# Minibinder design against a Pyramidobacter RCK N-terminal domain-containing protein

A site that mixes nonpolar and charged side chains asks a binder to cover greasy surface without stranding charges away from water. A 75-residue helical minibinder faced this problem on an RCK N-terminal domain-containing protein from Pyramidobacter. All structures and effects described here came from prediction rather than measurement, and real binding may differ.

Target sequence, possibly a single domain: MTEIFVNIPQGHTLICGWNSHALKVLRELEASGQPVVVVARRRPEELKNSAVPVVEGDISDDETLKRAGVETATAAIILAENVGSLPADTVDARSILTALAVESLHPEIYSVLEIINPENERHAHNANVDNVVYCNRLIANYIALCASQRGISDFANDLFSHSDDRSSLNTMDLDPKWQGRSIGEIFAAVRAQGDLPLGVMRRDDNDSRQVWRHEINPAAGTKAELPMKVIYISCEKPGQNNGER

Starting binder: MKKKKEKLVEEVFEIIKKASEALKEKNKEEALEVFKDLNDLKEKNKDFEEPLEILKKLIKLAKKLIKIYEKKEKK

Modelled complex:
């Protein structure tokens, strides 16, 4: 029997599962320079002529995940893969199981989990997944935003895109010298560098899970508690934008 | 009926929570408890094809966790 032979990079991002938006996720990761390995039940038709490594198999199976290099991967994205039109709760349970299988093989891996039914958020959180994406809630919020703010959709798409080598949403680690300083002072410094600060992320040193928590547009008088990251829109690179708008 | 399937899915989620806690705490005794709960639930629900497959995979995970934590106890 011929096993799938694939050249697996180290330090890559795993995409576990394939669904209708997986290709866009893959392209965004590629644009950000991340080497990617896909794990799917069958090679996706969209990847038929692609050089992207694909490991075929059950995404929750230890042997399949090991063939995909889970033990040396930097991150895993677990997509909601619906086989046979299963109920959303069953798909979500399978996704969370896959997250646990990945964590058991690589305890330090950074994981992102797609959840269809937002009622299952607590279950994903209890499974100690680093980030959870609620596709239906996010889409609903976005549609409402686009209906209420004419023309905002292109702005929002550009803001979230890593393939845009211009202004994009990023994070930066806050220099320890800012400990105890006000957010207003920090944001002024970030803005002076040419970047547009939007918020902060904090990690509670007393939280054994070391989960990052965010605050959008925090009050200027709020004091910085490190470790902390600044969420910002990056300045466009010189010579890549022909116009200021 | 549909109500019975919904209850089973909630029980699966609860055991997933326990498995995650066992994994985080690196605790053999919790992993053994998860294994026992999973086998009990599997036995009660043999008639549900897709949930049964999820339960079988969770049992395999629990067995793996037990083995990992036995090795850590021995150095």
């Amino acid at each position: 029997m011929t096993e799938i032979f694939v050249n697996i990079p180290q330090g890559h991002t795993l995409i576990c599962g394939w669904n209708s938006h997986a290709l866009k996720v893959l392209r965004e990761l590629e644009a950000s320079g991340q080497p990617v390995v896909v794990v799917a039940r069958r090679r996706p038709e969209e990847l038929k002529n692609s050089a992207v490594p694909v490991v075929e198999g059950d995404i929750s199976d230890d042997e399949t995940l090991k063939r995909a290099g889970v033990e040396t991967a930097t991150a895993a994205i677990i997509l909601a893969e619906n086989v046979g039109s299963l109920p959303a709760d069953t798909v979500d349970a399978r996704s969370i199981l896959t997250a646990l299988a990945v964590e058991s093989l690589h305890p330090e891996i950074y994981s992102v989990l797609e959840i269809i039914n937002p009622e299952n958020e607590r279950h994903a959180h209890n499974a100690n997944v680093d980030n959870v994406v609620y596709c239906n809630r996010l889409i609903a919020n976005y549609i409402a935003l686009c209906a209420s703010q004419r023309g905002i959709s292109d702005f929002a798409n550009d803001l979230f895109s890593h393939s845009d080598d211009r202004s994009s949403l990023n994070t930066m680690d806050l220099d320890p010298k800012w400990q105890g300083r006000s957010i207003g002072e920090i944001f002024a410094a970030v803005r002076a560098q040419g970047d547009l600060p939007l918020g902060v992320m904090r990690r509670d040193d007393n939280d054994s899970r070391q989960v990052w928590r965010h605050e959008i547009n925090p009050a200027a008088g709020t004091k910085a508690e490190l470790p902390m990251k600044v969420i910002y829109i990056s300045c466009e690179k010189p010579g890549q934008n022909n116009g200021e708008r | 009926m549909k109500k019975k399937k919904e209850k089973l899915v909630e029980e699966v989620f609860e055991i997933i929570k326990k498995a995650s806690e066992a994994l985080k705490e690196k605790n053999k005794e919790e992993a053994l408890e998860v294994f026992k709960d999973l086998n009990d639930l599997k036995e009660k629900n043999k008639d549900f094809e897709e949930p049964l497959e999820i339960l079988k995979k969770l049992i395999k995970l629990a067995k793996k966790l037990i083995k990992i934590y036995e090795k850590k106890e021995k150095k």

Each variant was built on and compared with the template, the best design up to that point. Mutations always refer to the binder.

## Ile16Leu, Lys24Tyr and Leu61Tyr

Ile16Leu and Lys24Tyr lay in helix 1, and Leu61Tyr in helix 3. The starting binder could not be placed reliably, so its contacts were unknown. In this model, the mutations appeared to leave it worse at binding. Its position remained uncertain, so no contacts explained the loss.

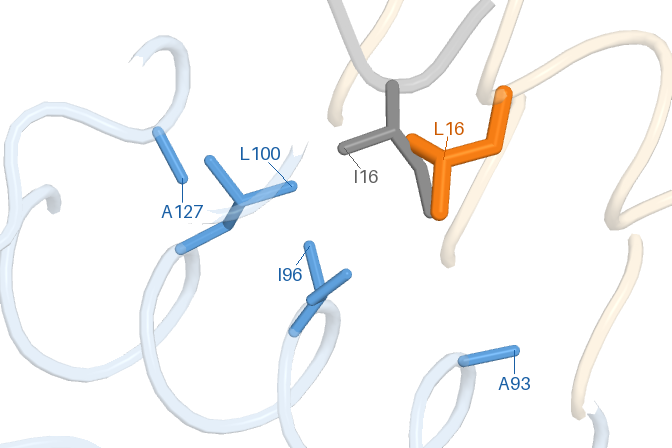
Ile16Leu near target Ala93, Ile96 and Leu100, with the old side chain gray, the new one orange and target residues blue. The close-ups each come from a single predicted structure, whose polar contacts are dashed; the text counts only contacts that most of the models share.

## Ile16Leu

Ile16Leu was next made alone, again at a position without known contacts. Our calculations indicated that it favored complex formation, and it became the template. The binder now docked convincingly, with Leu16 against target Ala93, Ile96 and Leu97. Leucine branches farther from the backbone and suits helices better than isoleucine, which may have improved the fit. The previous loss therefore seemed due to one or both tyrosines.

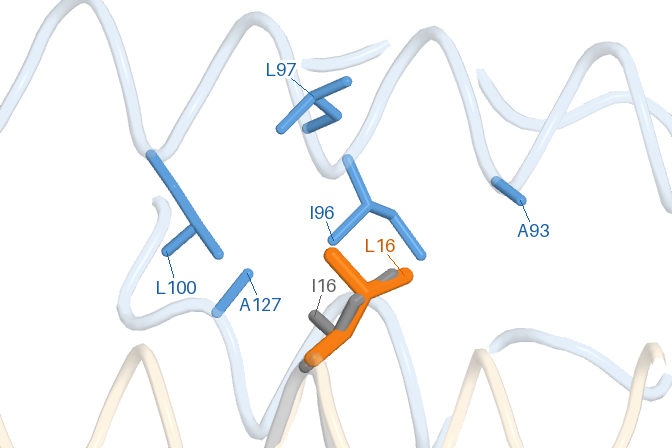
Ile16Leu with target Ala93, Ile96, Leu97 and Leu100.

## Lys64Gln

Lys64Gln replaced a helix 3 lysine that formed a salt bridge with target Asp62 and a hydrogen bond with Ser104. The variant was flagged as probably looser than the template, and it no longer had a defined placement. Shorter, uncharged glutamine could not keep the salt bridge and perhaps offered too little in exchange.

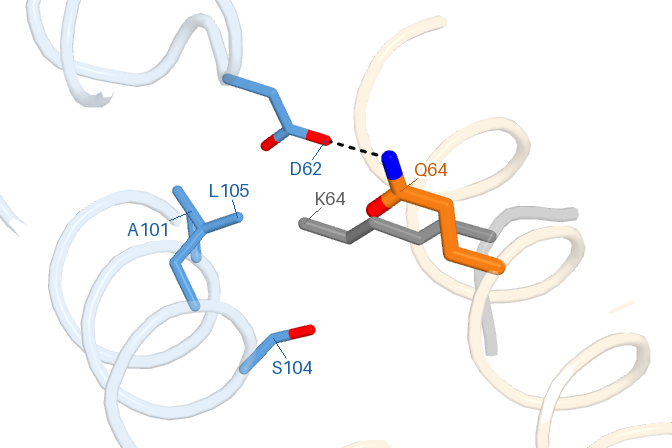
Lys64Gln with target Asp62, Ser104 and Leu105.

## Ser20Trp

Ser20Trp changed a helix 1 serine that rested against target Ala127. The model expected binding to fall sharply. Reliable docking was lost, probably because the large indole ring had no room where the helix approached the target.

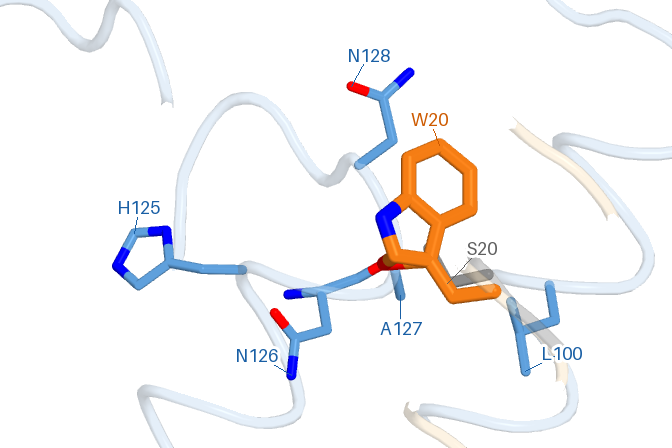
Ser20Trp with target Leu100, Asn126, Ala127 and Asn128.

## Lys17Asp

Lys17Asp reversed the charge of a helix 1 residue touching target Asn126. Predicted affinity improved, and the mutation was carried forward. Asp17 lay against target His123 and hydrogen-bonded to both it and Asn126, while binder Ser20 gained contact with Asn126. A short hydrogen-bond acceptor apparently suited these polar neighbors better than a long, flexible cation.

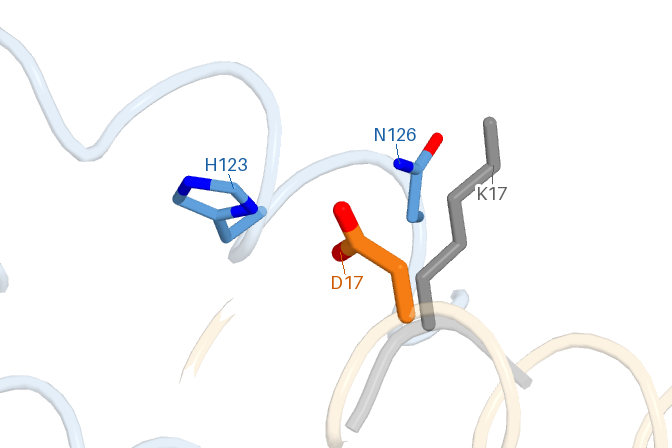
Lys17Asp with target His123 and Asn126.

## Phe13Trp, Leu58Phe and Lys64Asn

Phe13Trp enlarged a helix 1 ring nestled among target Asp89, Asp92, Ala93, Ile96, Asn120 and His123. In helix 3, Leu58Phe altered a contact with target Leu97, and Lys64Asn replaced the partner of Asp62 and Ser104. In this model, the combination appeared to leave the binder much worse at binding. No dependable arrangement remained. Crowding by either ring, or the loss of lysine's interactions, could have been responsible.

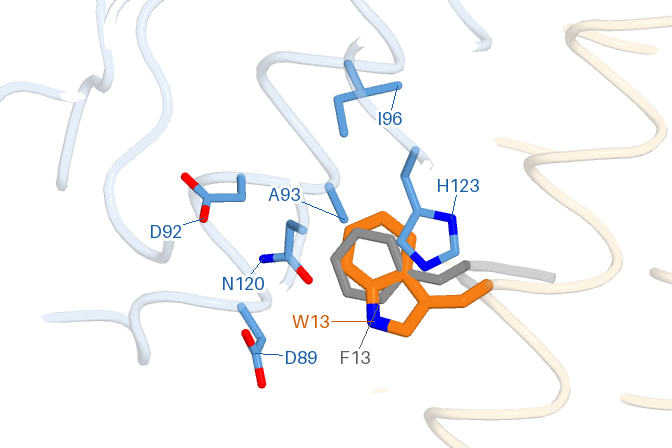
Phe13Trp with target Asp89, Ala93, Ile96 and His123.

## Phe13Trp, Leu16Arg and Lys57Arg

Phe13Trp returned at the same site alongside Leu16Arg, where leucine had covered target Ala93, Ile96 and Leu97. Lys57Arg changed a helix 3 lysine that paired with target Asp58 and touched Leu97. Our calculations indicated that the set strongly disfavored complex formation, and the binder's position became uncertain. Arginine on a nonpolar patch was a plausible cause, although tryptophan had now featured in both of these large losses.

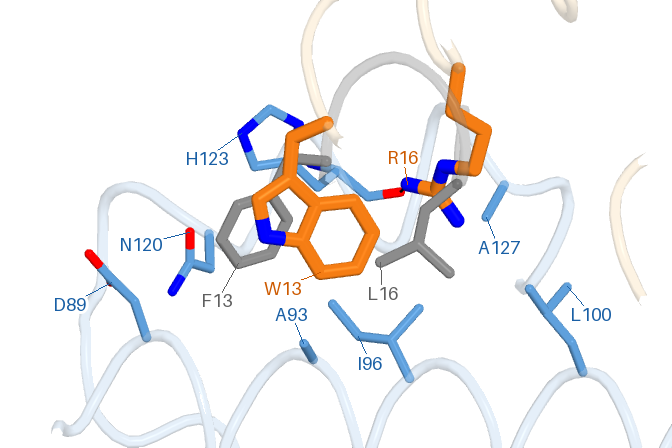
Phe13Trp and Leu16Arg with target Ala93, Ile96, Leu100 and His123.

## Leu16Glu

Leu16Glu alone replaced the leucine on target Ala93, Ile96 and Leu97. It was flagged as probably far looser than the template, and the model could no longer seat the binder. Burying a carboxylate there would likely cost its hydration without supplying a partner charge.

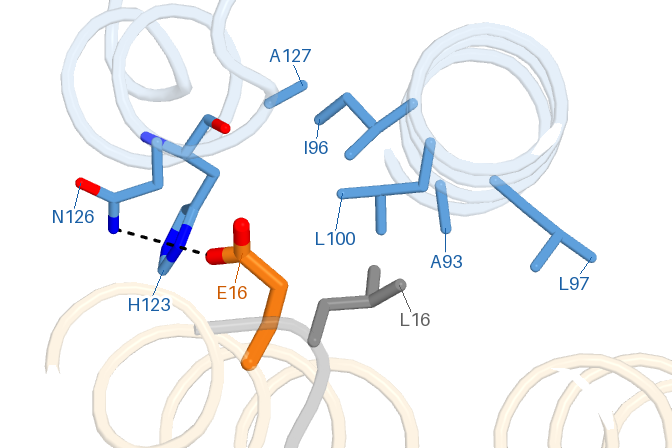
Leu16Glu with target Ala93, Ile96 and Leu97.

## Ser20Ala, Leu38Ala and Lys64Arg

Ser20Ala trimmed the serine beside target Asn126, Leu38Ala shortened a helix 2 residue without lasting target contact, and Lys64Arg replaced the partner of Asp62 and Ser104. The model expected binding to rise substantially, and all three entered the template.

Ala20 only grazed target Leu100, Asn126, Ala127 and Asn128, and Ala38 stayed off the interface. Arg64 kept lysine's interactions and also reached Leu105. Elsewhere, binder Val9 met target Asp89, Ile54 met Ala93, and Lys57 gained a salt bridge to Asp61, while Leu23 left Glu103. The helices may have settled more closely, but no single mutation could be credited.

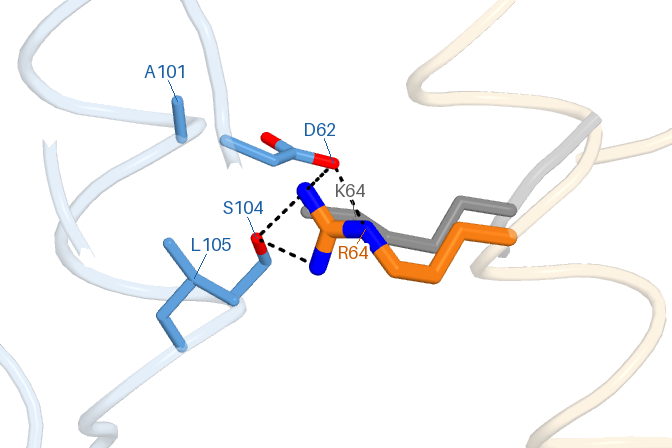
Lys64Arg with target Asp62, Ser104 and Leu105.

## Arg64Tyr

Arg64Tyr replaced the arginine engaging target Asp62, Ser104 and Leu105. Predicted affinity held steady, and arginine was retained. Tyr64 touched only Ser104, so the salt bridge seemed dispensable in this template. The broad ring may have compensated, or the rest of the interface may now have sufficed.

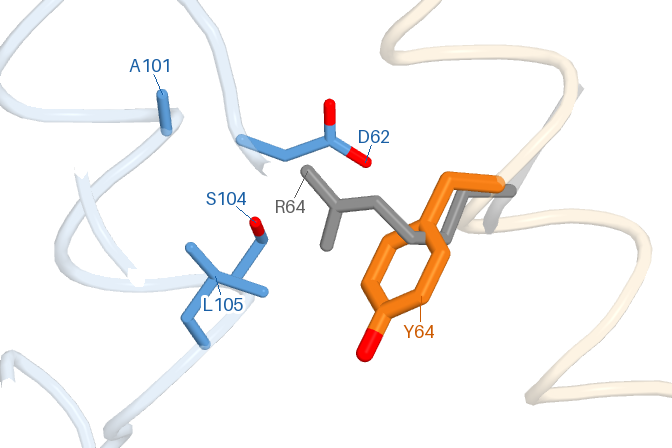
Arg64Tyr with target Asp62, Ser104 and Leu105.

## Phe35Tyr

Phe35Tyr added a hydroxyl to a helix 2 residue with no persistent target contact. In this model, it appeared to leave the binder no better or worse at binding, and it was not kept. Tyr35 also stayed clear of the target, presumably giving the hydroxyl nothing to contribute.

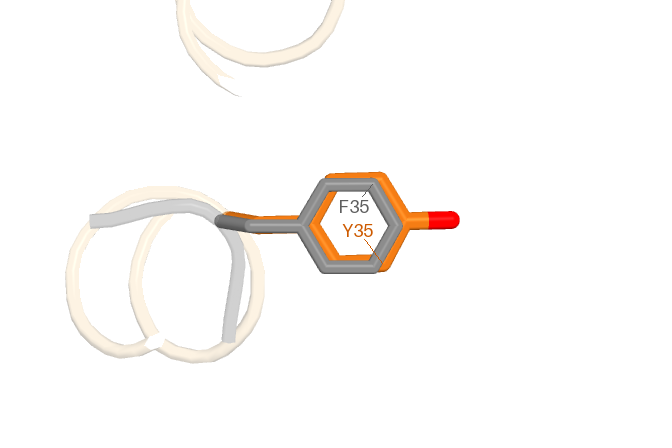
Phe35Tyr, with no target residue close enough to draw.

## Leu32Ile

Leu32Ile changed another helix 2 residue away from the interface. Our calculations indicated that it was neutral toward complex formation, and leucine stayed. Ile32 did not engage the target either. Binder Glu50 gained contact with target Thr90 while Lys57 lost its bridge to Asp61, shifts that were perhaps minor or offsetting.

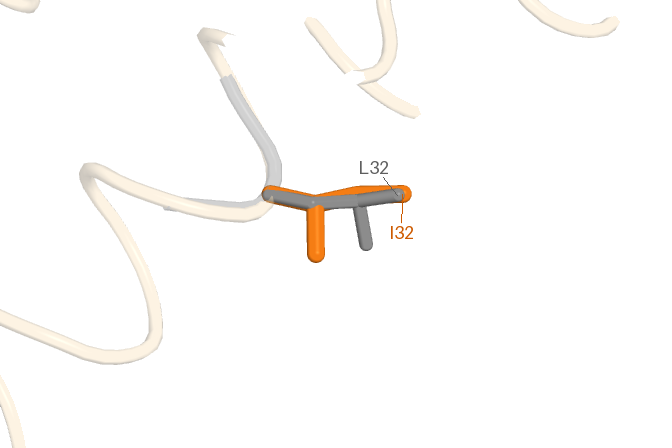
Leu32Ile, with no target residue close enough to draw.

## Glu50Asp

Glu50Asp shortened a helix 3 residue lying against target Leu86. It was flagged as probably indistinguishable from the template and was set aside. Asp50 preserved both the charge and the contact, suggesting that length mattered little here.

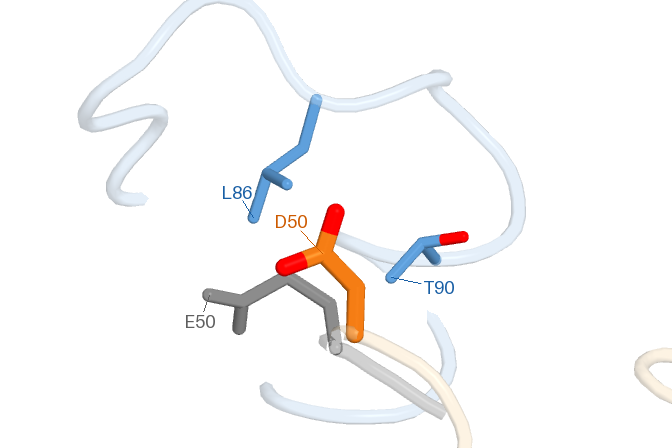
Glu50Asp with target Leu86 and Thr90.

## Leu52Ala

Leu52Ala trimmed a helix 3 residue that did not consistently touch the target. The model expected binding to hold, and the template was unchanged. Ala52 likewise stayed off the interface, and the fold apparently tolerated the smaller side chain.

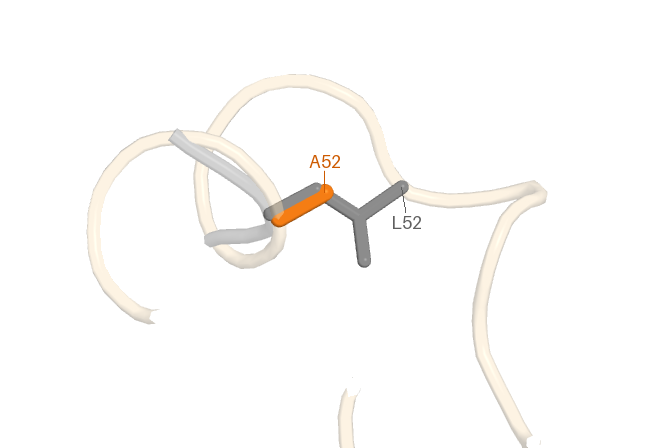
Leu52Ala, with no target residue close enough to draw.

## Leu23Arg, Lys26Glu and Glu50Asp

Leu23Arg replaced a helix 1 leucine resting on target Leu100 and Ser104. Lys26Glu changed a loop residue outside the interface, and Glu50Asp revisited the Leu86 contact. Predicted affinity declined steeply.

Arg23 formed a salt bridge with target Glu103 but gave up leucine's contacts, and binder Ile54 lost Ala93. Glu26 remained out of contact, and Asp50 still met Leu86. Since Glu50Asp had been neutral alone, trading nonpolar cover for an ion pair at position 23 was the likeliest cause, though Lys26Glu could not be excluded.

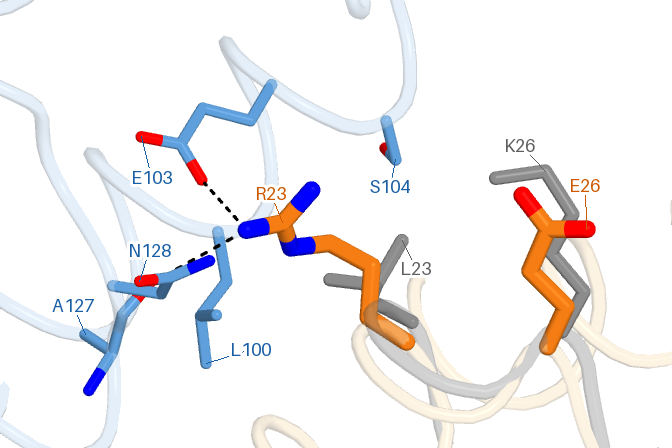
Leu23Arg and Lys26Glu with target Leu100, Glu103 and Ser104.

## Phe13Leu

Phe13Leu removed the ring lying among target Asp89, Asp92, Ala93, Ile96, Asn120 and His123. In this model, binding appeared no better or worse, and phenylalanine was kept. Leu13 touched only Ala93 and His123, so the ring's other contacts may have added little.

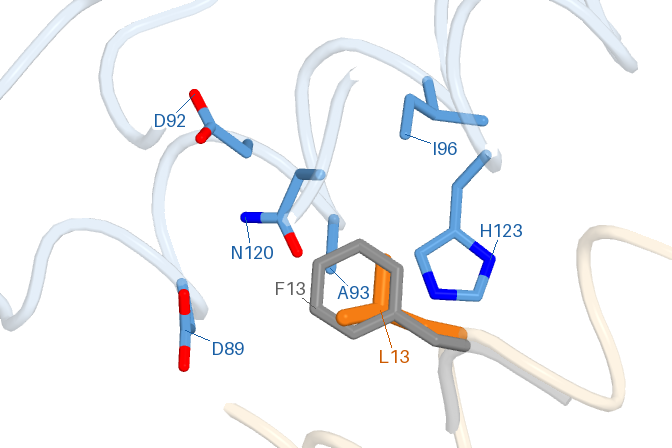
Phe13Leu with target Asp89, Ala93, Ile96 and His123.

## What the predictions favored

The best design carried Ile16Leu, Lys17Asp, Ser20Ala, Leu38Ala and Lys64Arg. It had a confidently modelled interface and was predicted to bind far better than the starting binder.

Final binder: MKKKKEKLVEEVFEILDKAAEALKEKNKEEALEVFKDANDLKEKNKDFEEPLEILKKLIKLAKRLIKIYEKKEKK

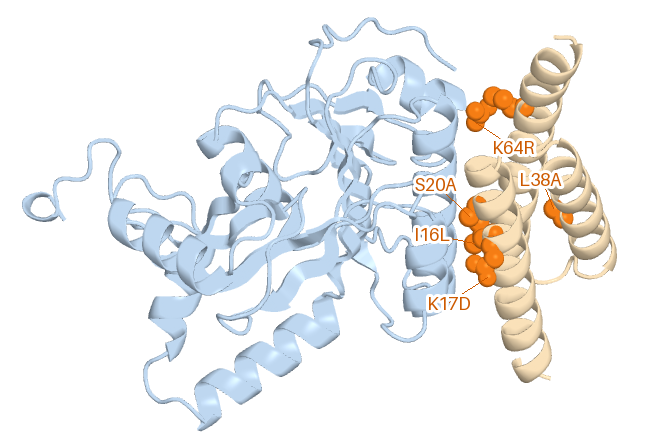
The final complex, with the target pale blue, the binder pale orange and the mutated side chains as orange spheres.

The predictions favored nonpolar cover from helices 1 and 3 over target Ala93, Ile96, Leu97 and Leu100. Leucine suited binder position 16, supported by Leu23, Ile54 and Leu58, while position 13 accepted phenylalanine or leucine. Position 20 appeared to need a small residue.

Around that patch, the model preferred Asp17 for hydrogen bonds to target His123 and Asn126. Binder Lys57, Lys60 and Arg64 faced the acidic target residues Asp58, Asp61 and Asp62, although tyrosine served about as well at position 64.

The predictions argued against glutamate at position 16, tryptophan at 20 and glutamine at 64. Arginine at 16 or 23 and tryptophan at 13 were also suspect, but were tested only in combinations.